A nanobody against a family 25 glycosyl hydrolase

The starting design is a 118-residue nanobody (VHH) that sits against a family 25 glycosyl hydrolase from Negativicutes, mainly through its CDR2 and CDR3 loops. All structures and binding effects here are model predictions, not experimental findings.

Target sequence: MKGVDISENQSYVDWDALQEEGVEFVIVRAGWGQGHKDEKFEEYANEALNRGFKVGAYWYSYALDTDAARREGEYCREIIDAWGGLLELPVFYDQEDADGWRGRNGINYNQCTDMCDAFADGHGLRAGVYANYDWFTNYLDYNYLKDRYVIWLAQYNSQPDLQCDIWQYSDKEWFGSQKLDADISYMEG

Starting design: EVQLQESGGGLVQAGGSLRLSCAASGSILSINPTGWYRQAPGKQREVVAVINVIDKTFYVDSVKGRFTISRDNAKNTVYLQMNSLKPEDTAVYYCNVQPGPIKRRGEWGKGTLVTVSS

Predicted starting complex, target first:
Amino acid sequence: MKGVDISENQSYVDWDALQEEGVEFVIVRAGWGQGHKDEKFEEYANEALNRGFKVGAYWYSYALDTDAARREGEYCREIIDAWGGLLELPVFYDQEDADGWRGRNGINYNQCTDMCDAFADGHGLRAGVYANYDWFTNYLDYNYLKDRYVIWLAQYNSQPDLQCDIWQYSDKEWFGSQKLDADISYMEG
Amino acid sequence: EVQLQESGGGLVQAGGSLRLSCAASGSILSINPTGWYRQAPGKQREVVAVINVIDKTFYVDSVKGRFTISRDNAKNTVYLQMNSLKPEDTAVYYCNVQPGPIKRRGEWGKGTLVTVSS
Repeated sequence: MKGVDISENQSYVDWDALQEEGVEFVIVRAGWGQGHKDEKFEEYANEALNRGFKVGAYWYSYALDTDAARREGEYCREIIDAWGGLLELPVFYDQEDADGWRGRNGINYNQCTDMCDAFADGHGLRAGVYANYDWFTNYLDYNYLKDRYVIWLAQYNSQPDLQCDIWQYSDKEWFGSQKLDADISYMEG
Repeated sequence: EVQLQESGGGLVQAGGSLRLSCAASGSILSINPTGWYRQAPGKQREVVAVINVIDKTFYVDSVKGRFTISRDNAKNTVYLQMNSLKPEDTAVYYCNVQPGPIKRRGEWGKGTLVTVSS
């Protein structure tokens, strides 16, 4: 099953191109950190639903500990409930530190796996974990998480090197005239 | 373990109405979103309508204006009022409560058949 993941970082989405290229699911950023809502969440999630895509959500973590991760889950749930649409895919916790803020501000790396549990408990919906190969193998207990959650692996390779439910295989795949993060799901529902 | 029981299906002529009920054996309808889904012969199961814990609703375009989802927490029941029925609405209708965070299959009933004759 072919998919994409999107956020307010896209000023627009060519939905017709996604359908023409056989995309079947979309994972939309709901927000990040301590309650920051993605400005495009409701627009993109609603457009995806109205076109018959399966929809999931993700949350970009800025948590330094499990208490912050739980609050992020609670904020995420509030945003999803206020939107009121259908999620057929999990709410994913995005465990990364692309801008380095978590590292510079003293993230508790020993709690990163527990942050996934705390975030999931905070939102109370079907849960998943997004991370790259480095995070799954060096900062997260992959085997623990794989047994509990849907695994969304980012690895830009010819094939995934870890067993995963969803594989983000590119961050620059063309769909019509725009480049998006591209995903493959191995799940049947 | 929560059990879901659908009822209210039957044979109806085009333009008619039916009300489906989904009764739950516990208070789960107040925790996570509940939806109605349908499956026509040879087709994939599709969403029809969803109601969440703060009574926000979602409808697939083909039923907007004709179907209404509602919840009665005191009776632990979710309803689907189906008006202006069309032959295309013929399907087995299922209710489902969205699962919690752990990888656990959601709860599905056995379904209730709706047949709309022309």

Numbering runs sequentially along each chain, without an antibody scheme. CDR2 covers target L49 and the stretch from D81 to L86, while CDR3 reaches target A120, G124 to A127, and K146 to Y149. In CDR1, the backbone of binder I31 hydrogen-bonds to target R77. Each variant is made from, and compared with, the best design so far.

What happens with T to V at position 57 and G to T at position 100? The variant scores far below the start. Binder T57 only grazes target G84, and binder G100 lies lightly against target G124 to R126. The variant cannot be placed reliably, and these faint contacts do not explain why.

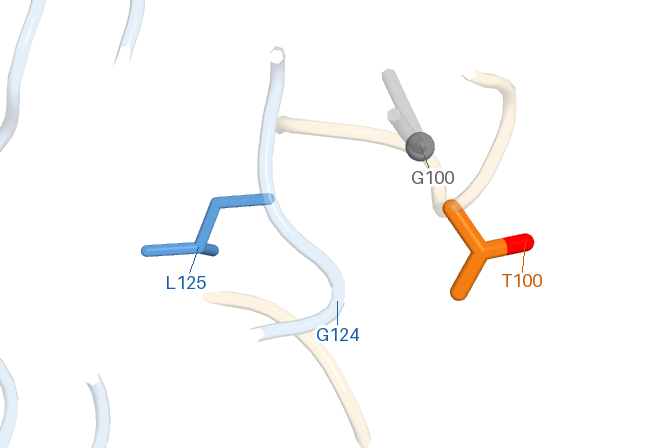
G to T at position 100 beside target G124 and L125, with the old side chain gray, the new one orange and target residues blue. Throughout, dashed lines are the polar contacts of just the one model drawn; the text follows the consensus of the predictions, so the two can differ.

How does V to G at position 50 fare with I to V at position 54? This is a large predicted gain, and both substitutions are carried forward. Position 50 largely gives up its packing against target L86, and position 54 its hold on target D81. However, binder Q98 now reaches target L86, and binder Q44 hydrogen-bonds to the target's G52 backbone. Less bulk may let the nanobody settle differently, though neither substitution can be credited alone.

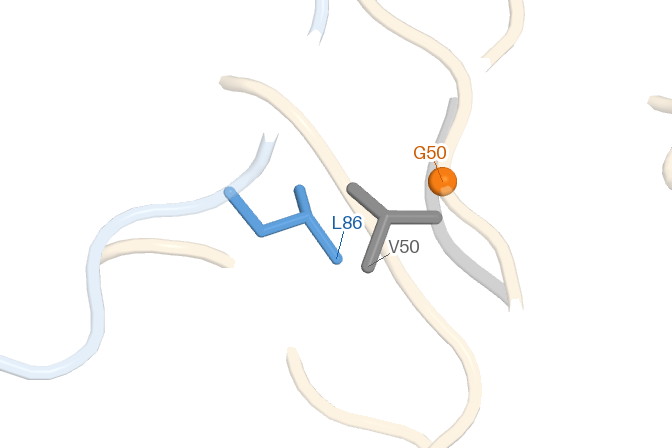
V to G at position 50 near target L86.

What about I to G at position 102? It is predicted to be advantageous and is kept. The isoleucine only brushed target R148 and Y149, whereas the glycine forms a backbone hydrogen bond with target A127, replacing one from binder P101. Binder K103 gains bonds to target R126 and K146. Glycine's flexibility plausibly helps the loop lie along the target's main chain.

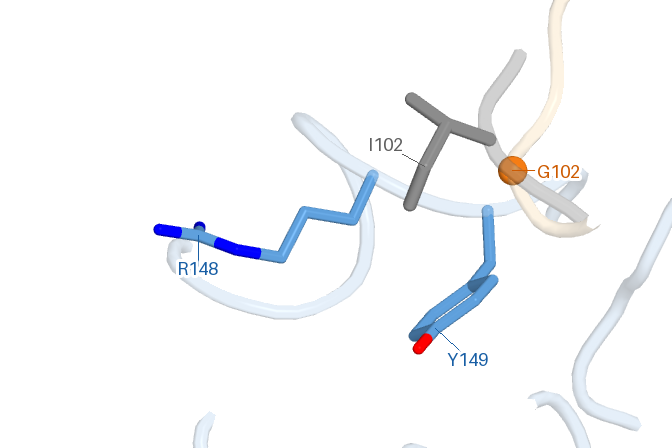
I to G at position 102 near target R148 and Y149.

How do N to H at position 52 and K to R at position 56 compare? Predicted binding is weaker. The histidine bonds to the backbone of target G84 instead of D81. The arginine keeps the lysine's bond to target A82 but loses its packing against W83 and G84. The larger side chains may fit this loop less well.

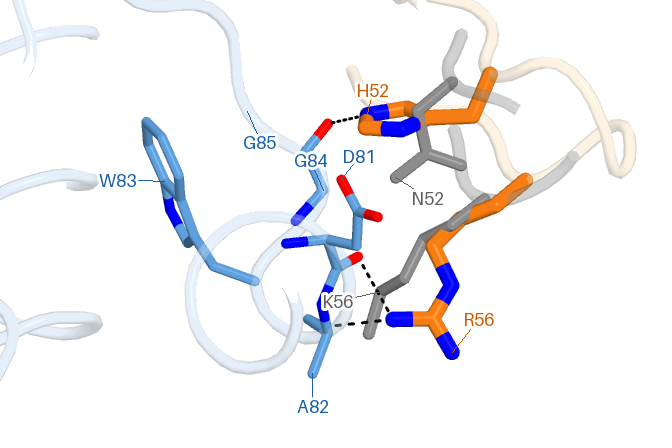
N to H at position 52 and K to R at position 56, beside target D81 to G85.

What follows from F to I at position 58 and Q to N at position 98? The calculation strongly disfavors the pair. Binder F58 rested on target L49 and G85, and binder Q98 hydrogen-bonded to the target's L87 backbone. No dependable binding mode emerges, perhaps because the smaller replacements cannot reach as far.

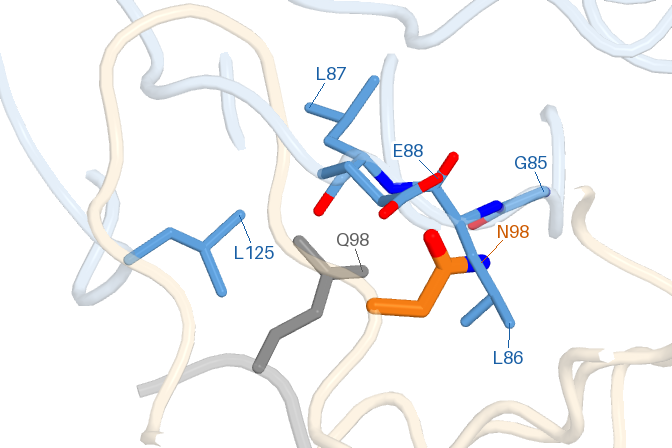
Q to N at position 98, overlaid on the earlier design's pose, with target G85 to E88 and L125.

And T to Y at position 34 with G to F at position 35? The result is a large predicted loss. Both original CDR1 residues are small and only skim target L86. The variant's placement is uncertain, and two aromatic rings may be more than this space can hold.

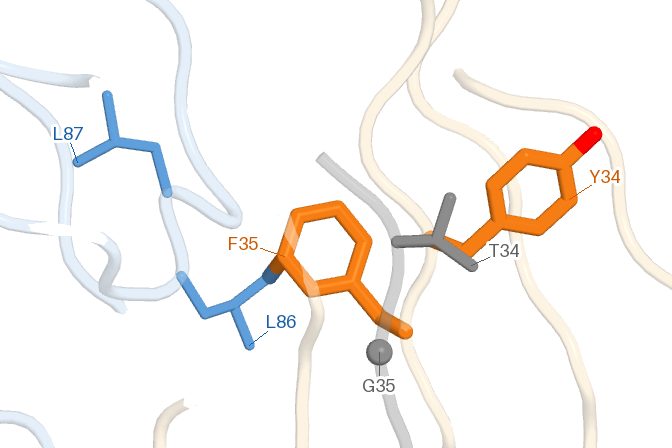
T to Y at position 34 and G to F at position 35, near target L86 and L87.

What does G to P at position 100 do? It is predicted to be tolerated, scoring about level, and is not kept. Proline, which has no backbone NH, loses the glycine's main-chain bond with target R126. Binder Q98 regains contact with target L86, which may compensate.

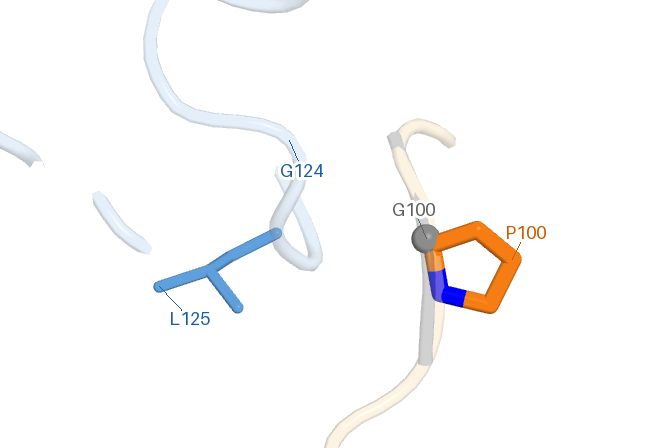
G to P at position 100 beside target G124 and L125.

How does F to T at position 58 do with G to S at position 102? The variant scores far below the best design so far and has no trustworthy pose. Threonine offers much less surface to target L49 and G85 than the ring did, while serine alters the residue bonded to target A127. Either could be responsible.

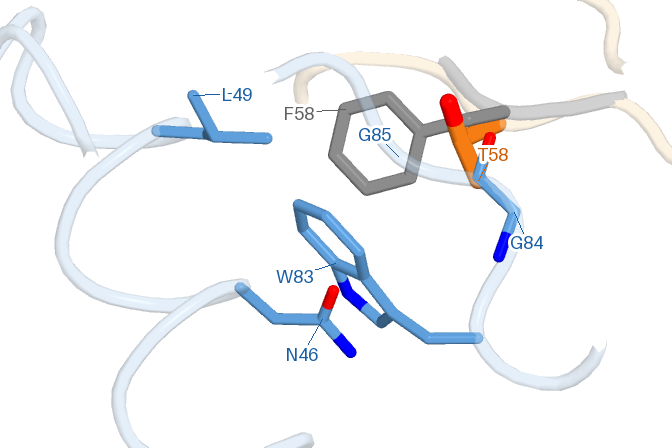
F to T at position 58, overlaid on the earlier design's pose, with target N46, L49 and W83 to G85.

What comes of G to D at position 50? This is predicted to be severely damaging, leaving the complex poorly defined. The glycine sits just within reach of target L86. Aspartate probably forces both bulk and an unpaired charge against that hydrophobic side chain.

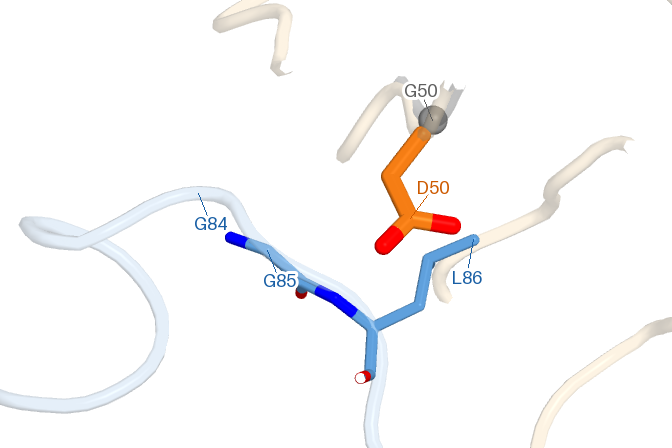
G to D at position 50, overlaid on the earlier design's pose, with target G84 to L86.

What is the effect of K to L at position 103? Predicted binding is much weaker. The lysine lay along target D147 to V150 and hydrogen-bonded with R126, K146 and R148. Leucine keeps no consistent contact, and binder I31 and N32 lose their bonds to target R77 too. A branched hydrophobic residue seems ill suited to this largely polar patch.

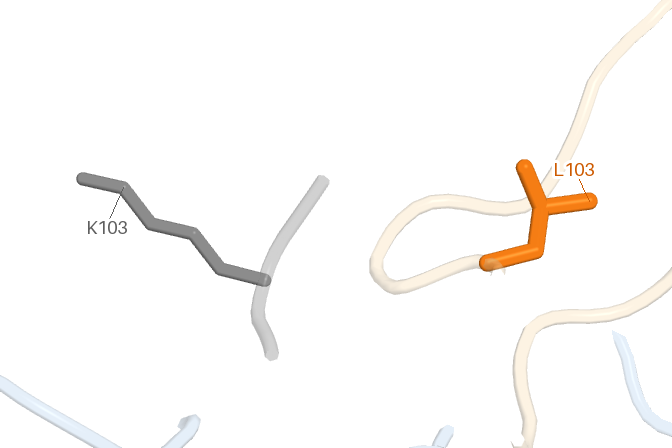
K to L at position 103, with the old binder overlaid on the new pose.

How about N to D at position 52 and Y to E at position 59? Together they bring a large predicted loss, with no reliable placement. Binder N52 bonded to the backbone of target D81, while binder Y59 only grazed target N50. Aspartate cannot donate a hydrogen bond as the amide can, and D81 may repel it, though the glutamate could also contribute.

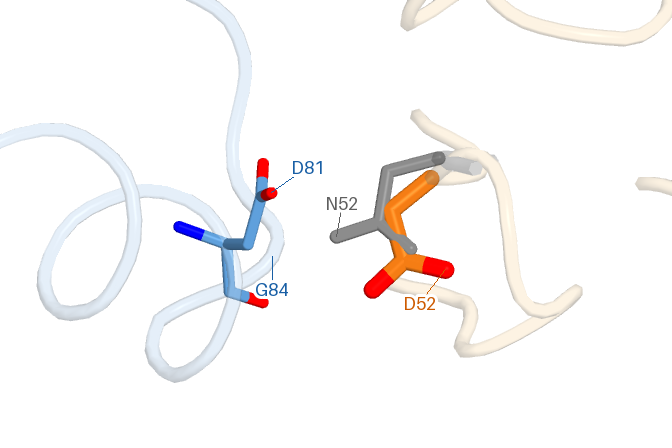
N to D at position 52, overlaid on the earlier design's pose, with target D81 and G84.

What does Y to N at position 59 change? It is disfavored by the calculation. Both residues make only marginal contact with target N50, so direct contacts do not explain this. Elsewhere, binder V47, Q98 and G102 lose interactions, suggesting that the tyrosine supports the binder's shape or seating.

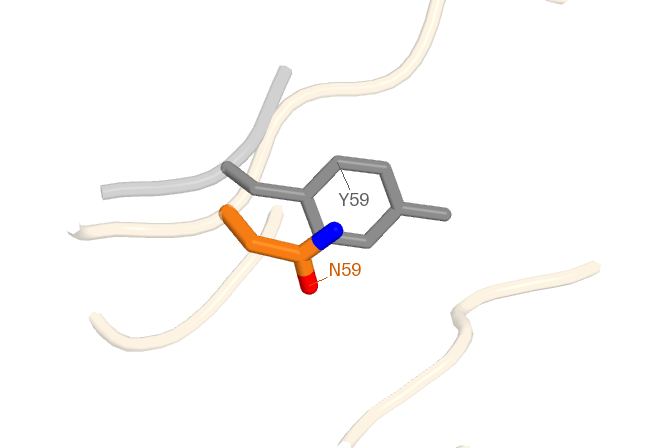
Y to N at binder position 59.

Where do P to K at position 101 and R to S at position 105 lead? The variant scores below the best design so far. The lysine gains a salt bridge with target D121, but the serine gives up most of the arginine's contact with target R126. Backbone bonds from binder G102 and K103 to target A127 and R126 also disappear, and the new charge pair apparently cannot offset these changes.

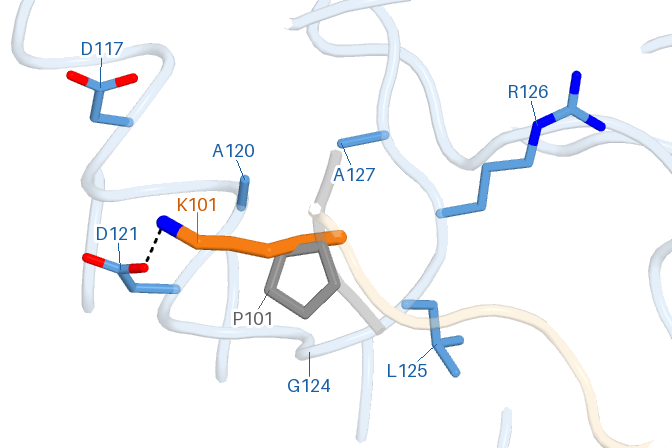
P to K at position 101, with target D117, A120, D121 and G124 to A127.

What about G to I at position 50 with P to L at position 101? The calculation heavily disfavors them. The leucine meets target A120 and G124 as proline did, and the isoleucine adds packing against target L49, G85 and L86. Yet binder N32 loses its bonds to target R77 and G124, and binder Y37 leaves target L86. Filling position 50 may push the nanobody out of its seat.

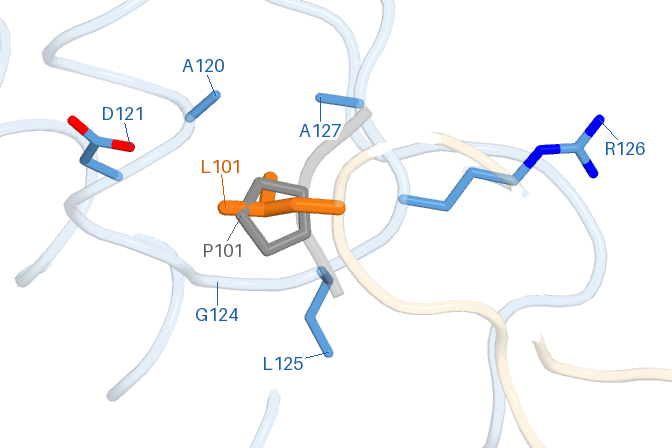
P to L at position 101, with target A120, D121 and G124 to A127.

How do G to T at position 102 and K to D at position 103 fare? The pair is predicted to be roughly neutral and is not adopted. The aspartate keeps only the backbone bond to target R126, and the threonine loses the one to target A127. However, binder P101 takes over the A127 bond and binder R104 adds one to R126. Main-chain pairing may therefore matter more here than a positive charge.

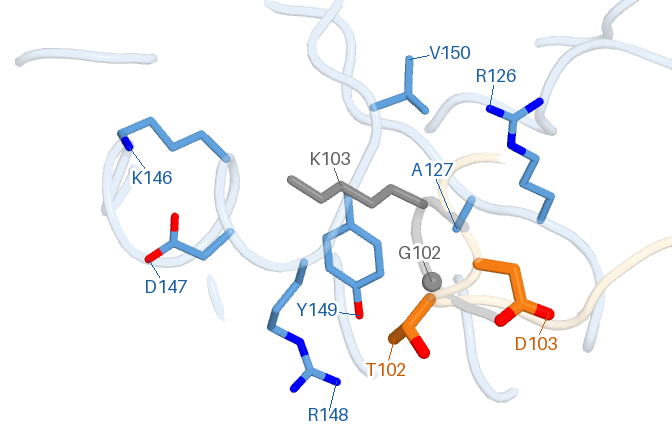
G to T at position 102 and K to D at position 103, with target R126, A127 and K146 to V150.

What happens with N to Y at position 52 and F to Q at position 58? Predicted binding is far weaker, and the pose is left unresolved. A bulky ring replaces the amide bonded to target D81, and a polar chain replaces the ring on target L49. Crowding, lost hydrophobic contact or both could account for it.

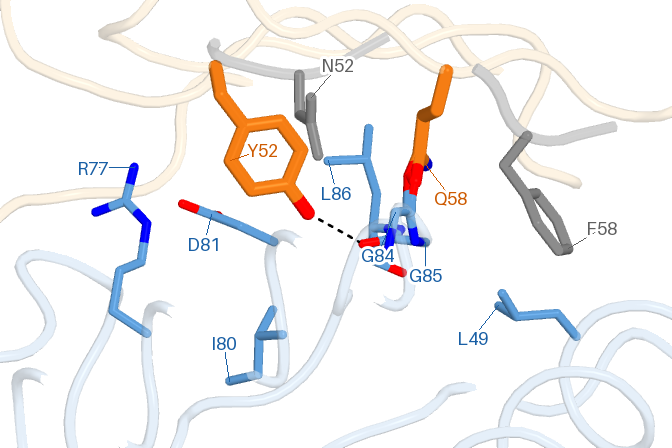
N to Y at position 52 and F to Q at position 58, with target L49, R77, I80, D81 and G84 to L86.

And N to S at position 52 with V to I at position 54? This is a predicted gain, and both are carried forward. The serine keeps the hydrogen bond to the backbone of target D81 and also nestles against that residue, as does the restored isoleucine. Binder K56 loses its bond to target A82, but binder F58 reaches target N46. A smaller donor may let CDR2 fit more closely, although the two effects cannot be separated.

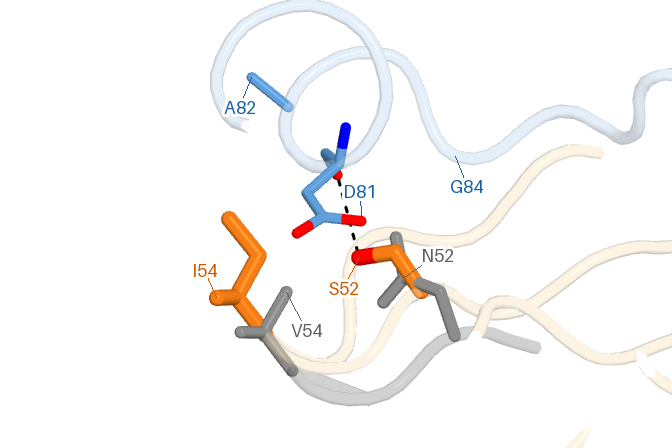
N to S at position 52 and V to I at position 54, beside target D81, A82 and G84.

What results from G to E at position 100 and K to F at position 103? The combination is predicted to be damaging. Both positions lose their backbone bonds to target R126, the phenylalanine drops the lysine's contacts with target K146 to V150, and binder G102 releases target A127. The loop's main-chain pairing appears to be disrupted.

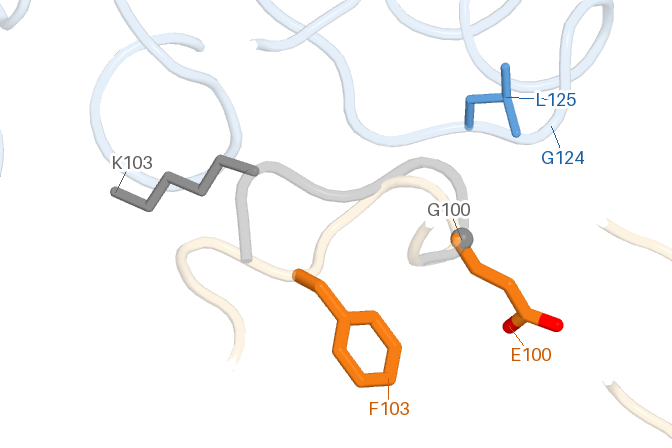
G to E at position 100 and K to F at position 103, with the old binder overlaid on the new pose, near target G124 and L125.

The best design overall carries V to G at position 50, N to S at position 52 and I to G at position 102, with position 54 back to isoleucine. It scores far above the start, and its interface is predicted with confidence.

Final design: EVQLQESGGGLVQAGGSLRLSCAASGSILSINPTGWYRQAPGKQREVVAGISVIDKTFYVDSVKGRFTISRDNAKNTVYLQMNSLKPEDTAVYYCNVQPGPGKRRGEWGKGTLVTVSS

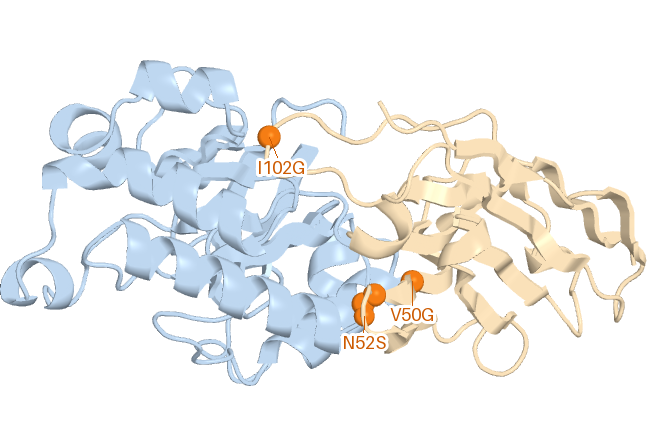
The whole final complex, target pale blue and binder pale orange, with side chains that differ from the start as orange spheres.

What does this target want from a binder? The predictions favor a CDR3 that pairs its backbone with target R126 and A127, helped by glycine at position 102, with binder K103 extending along target K146 to V150. Around target L86 they favor room, with glycine at position 50 and small residues at 34 and 35, while binder Y37, V47 and Q98 supply the packing. Target D81 is best served by a small hydrogen-bond donor at position 52 alongside binder I54. Binder F58 covers target L49, and binder Y59 is worth keeping despite its slight contact.

The predictions argue against bulk or negative charge at positions 50 and 52, hydrophobic replacements at 103, and removing the ring at 58. The evidence is firmest where a substitution stood alone, at positions 50, 59, 102 and 103, and the rest is inferred from pairs.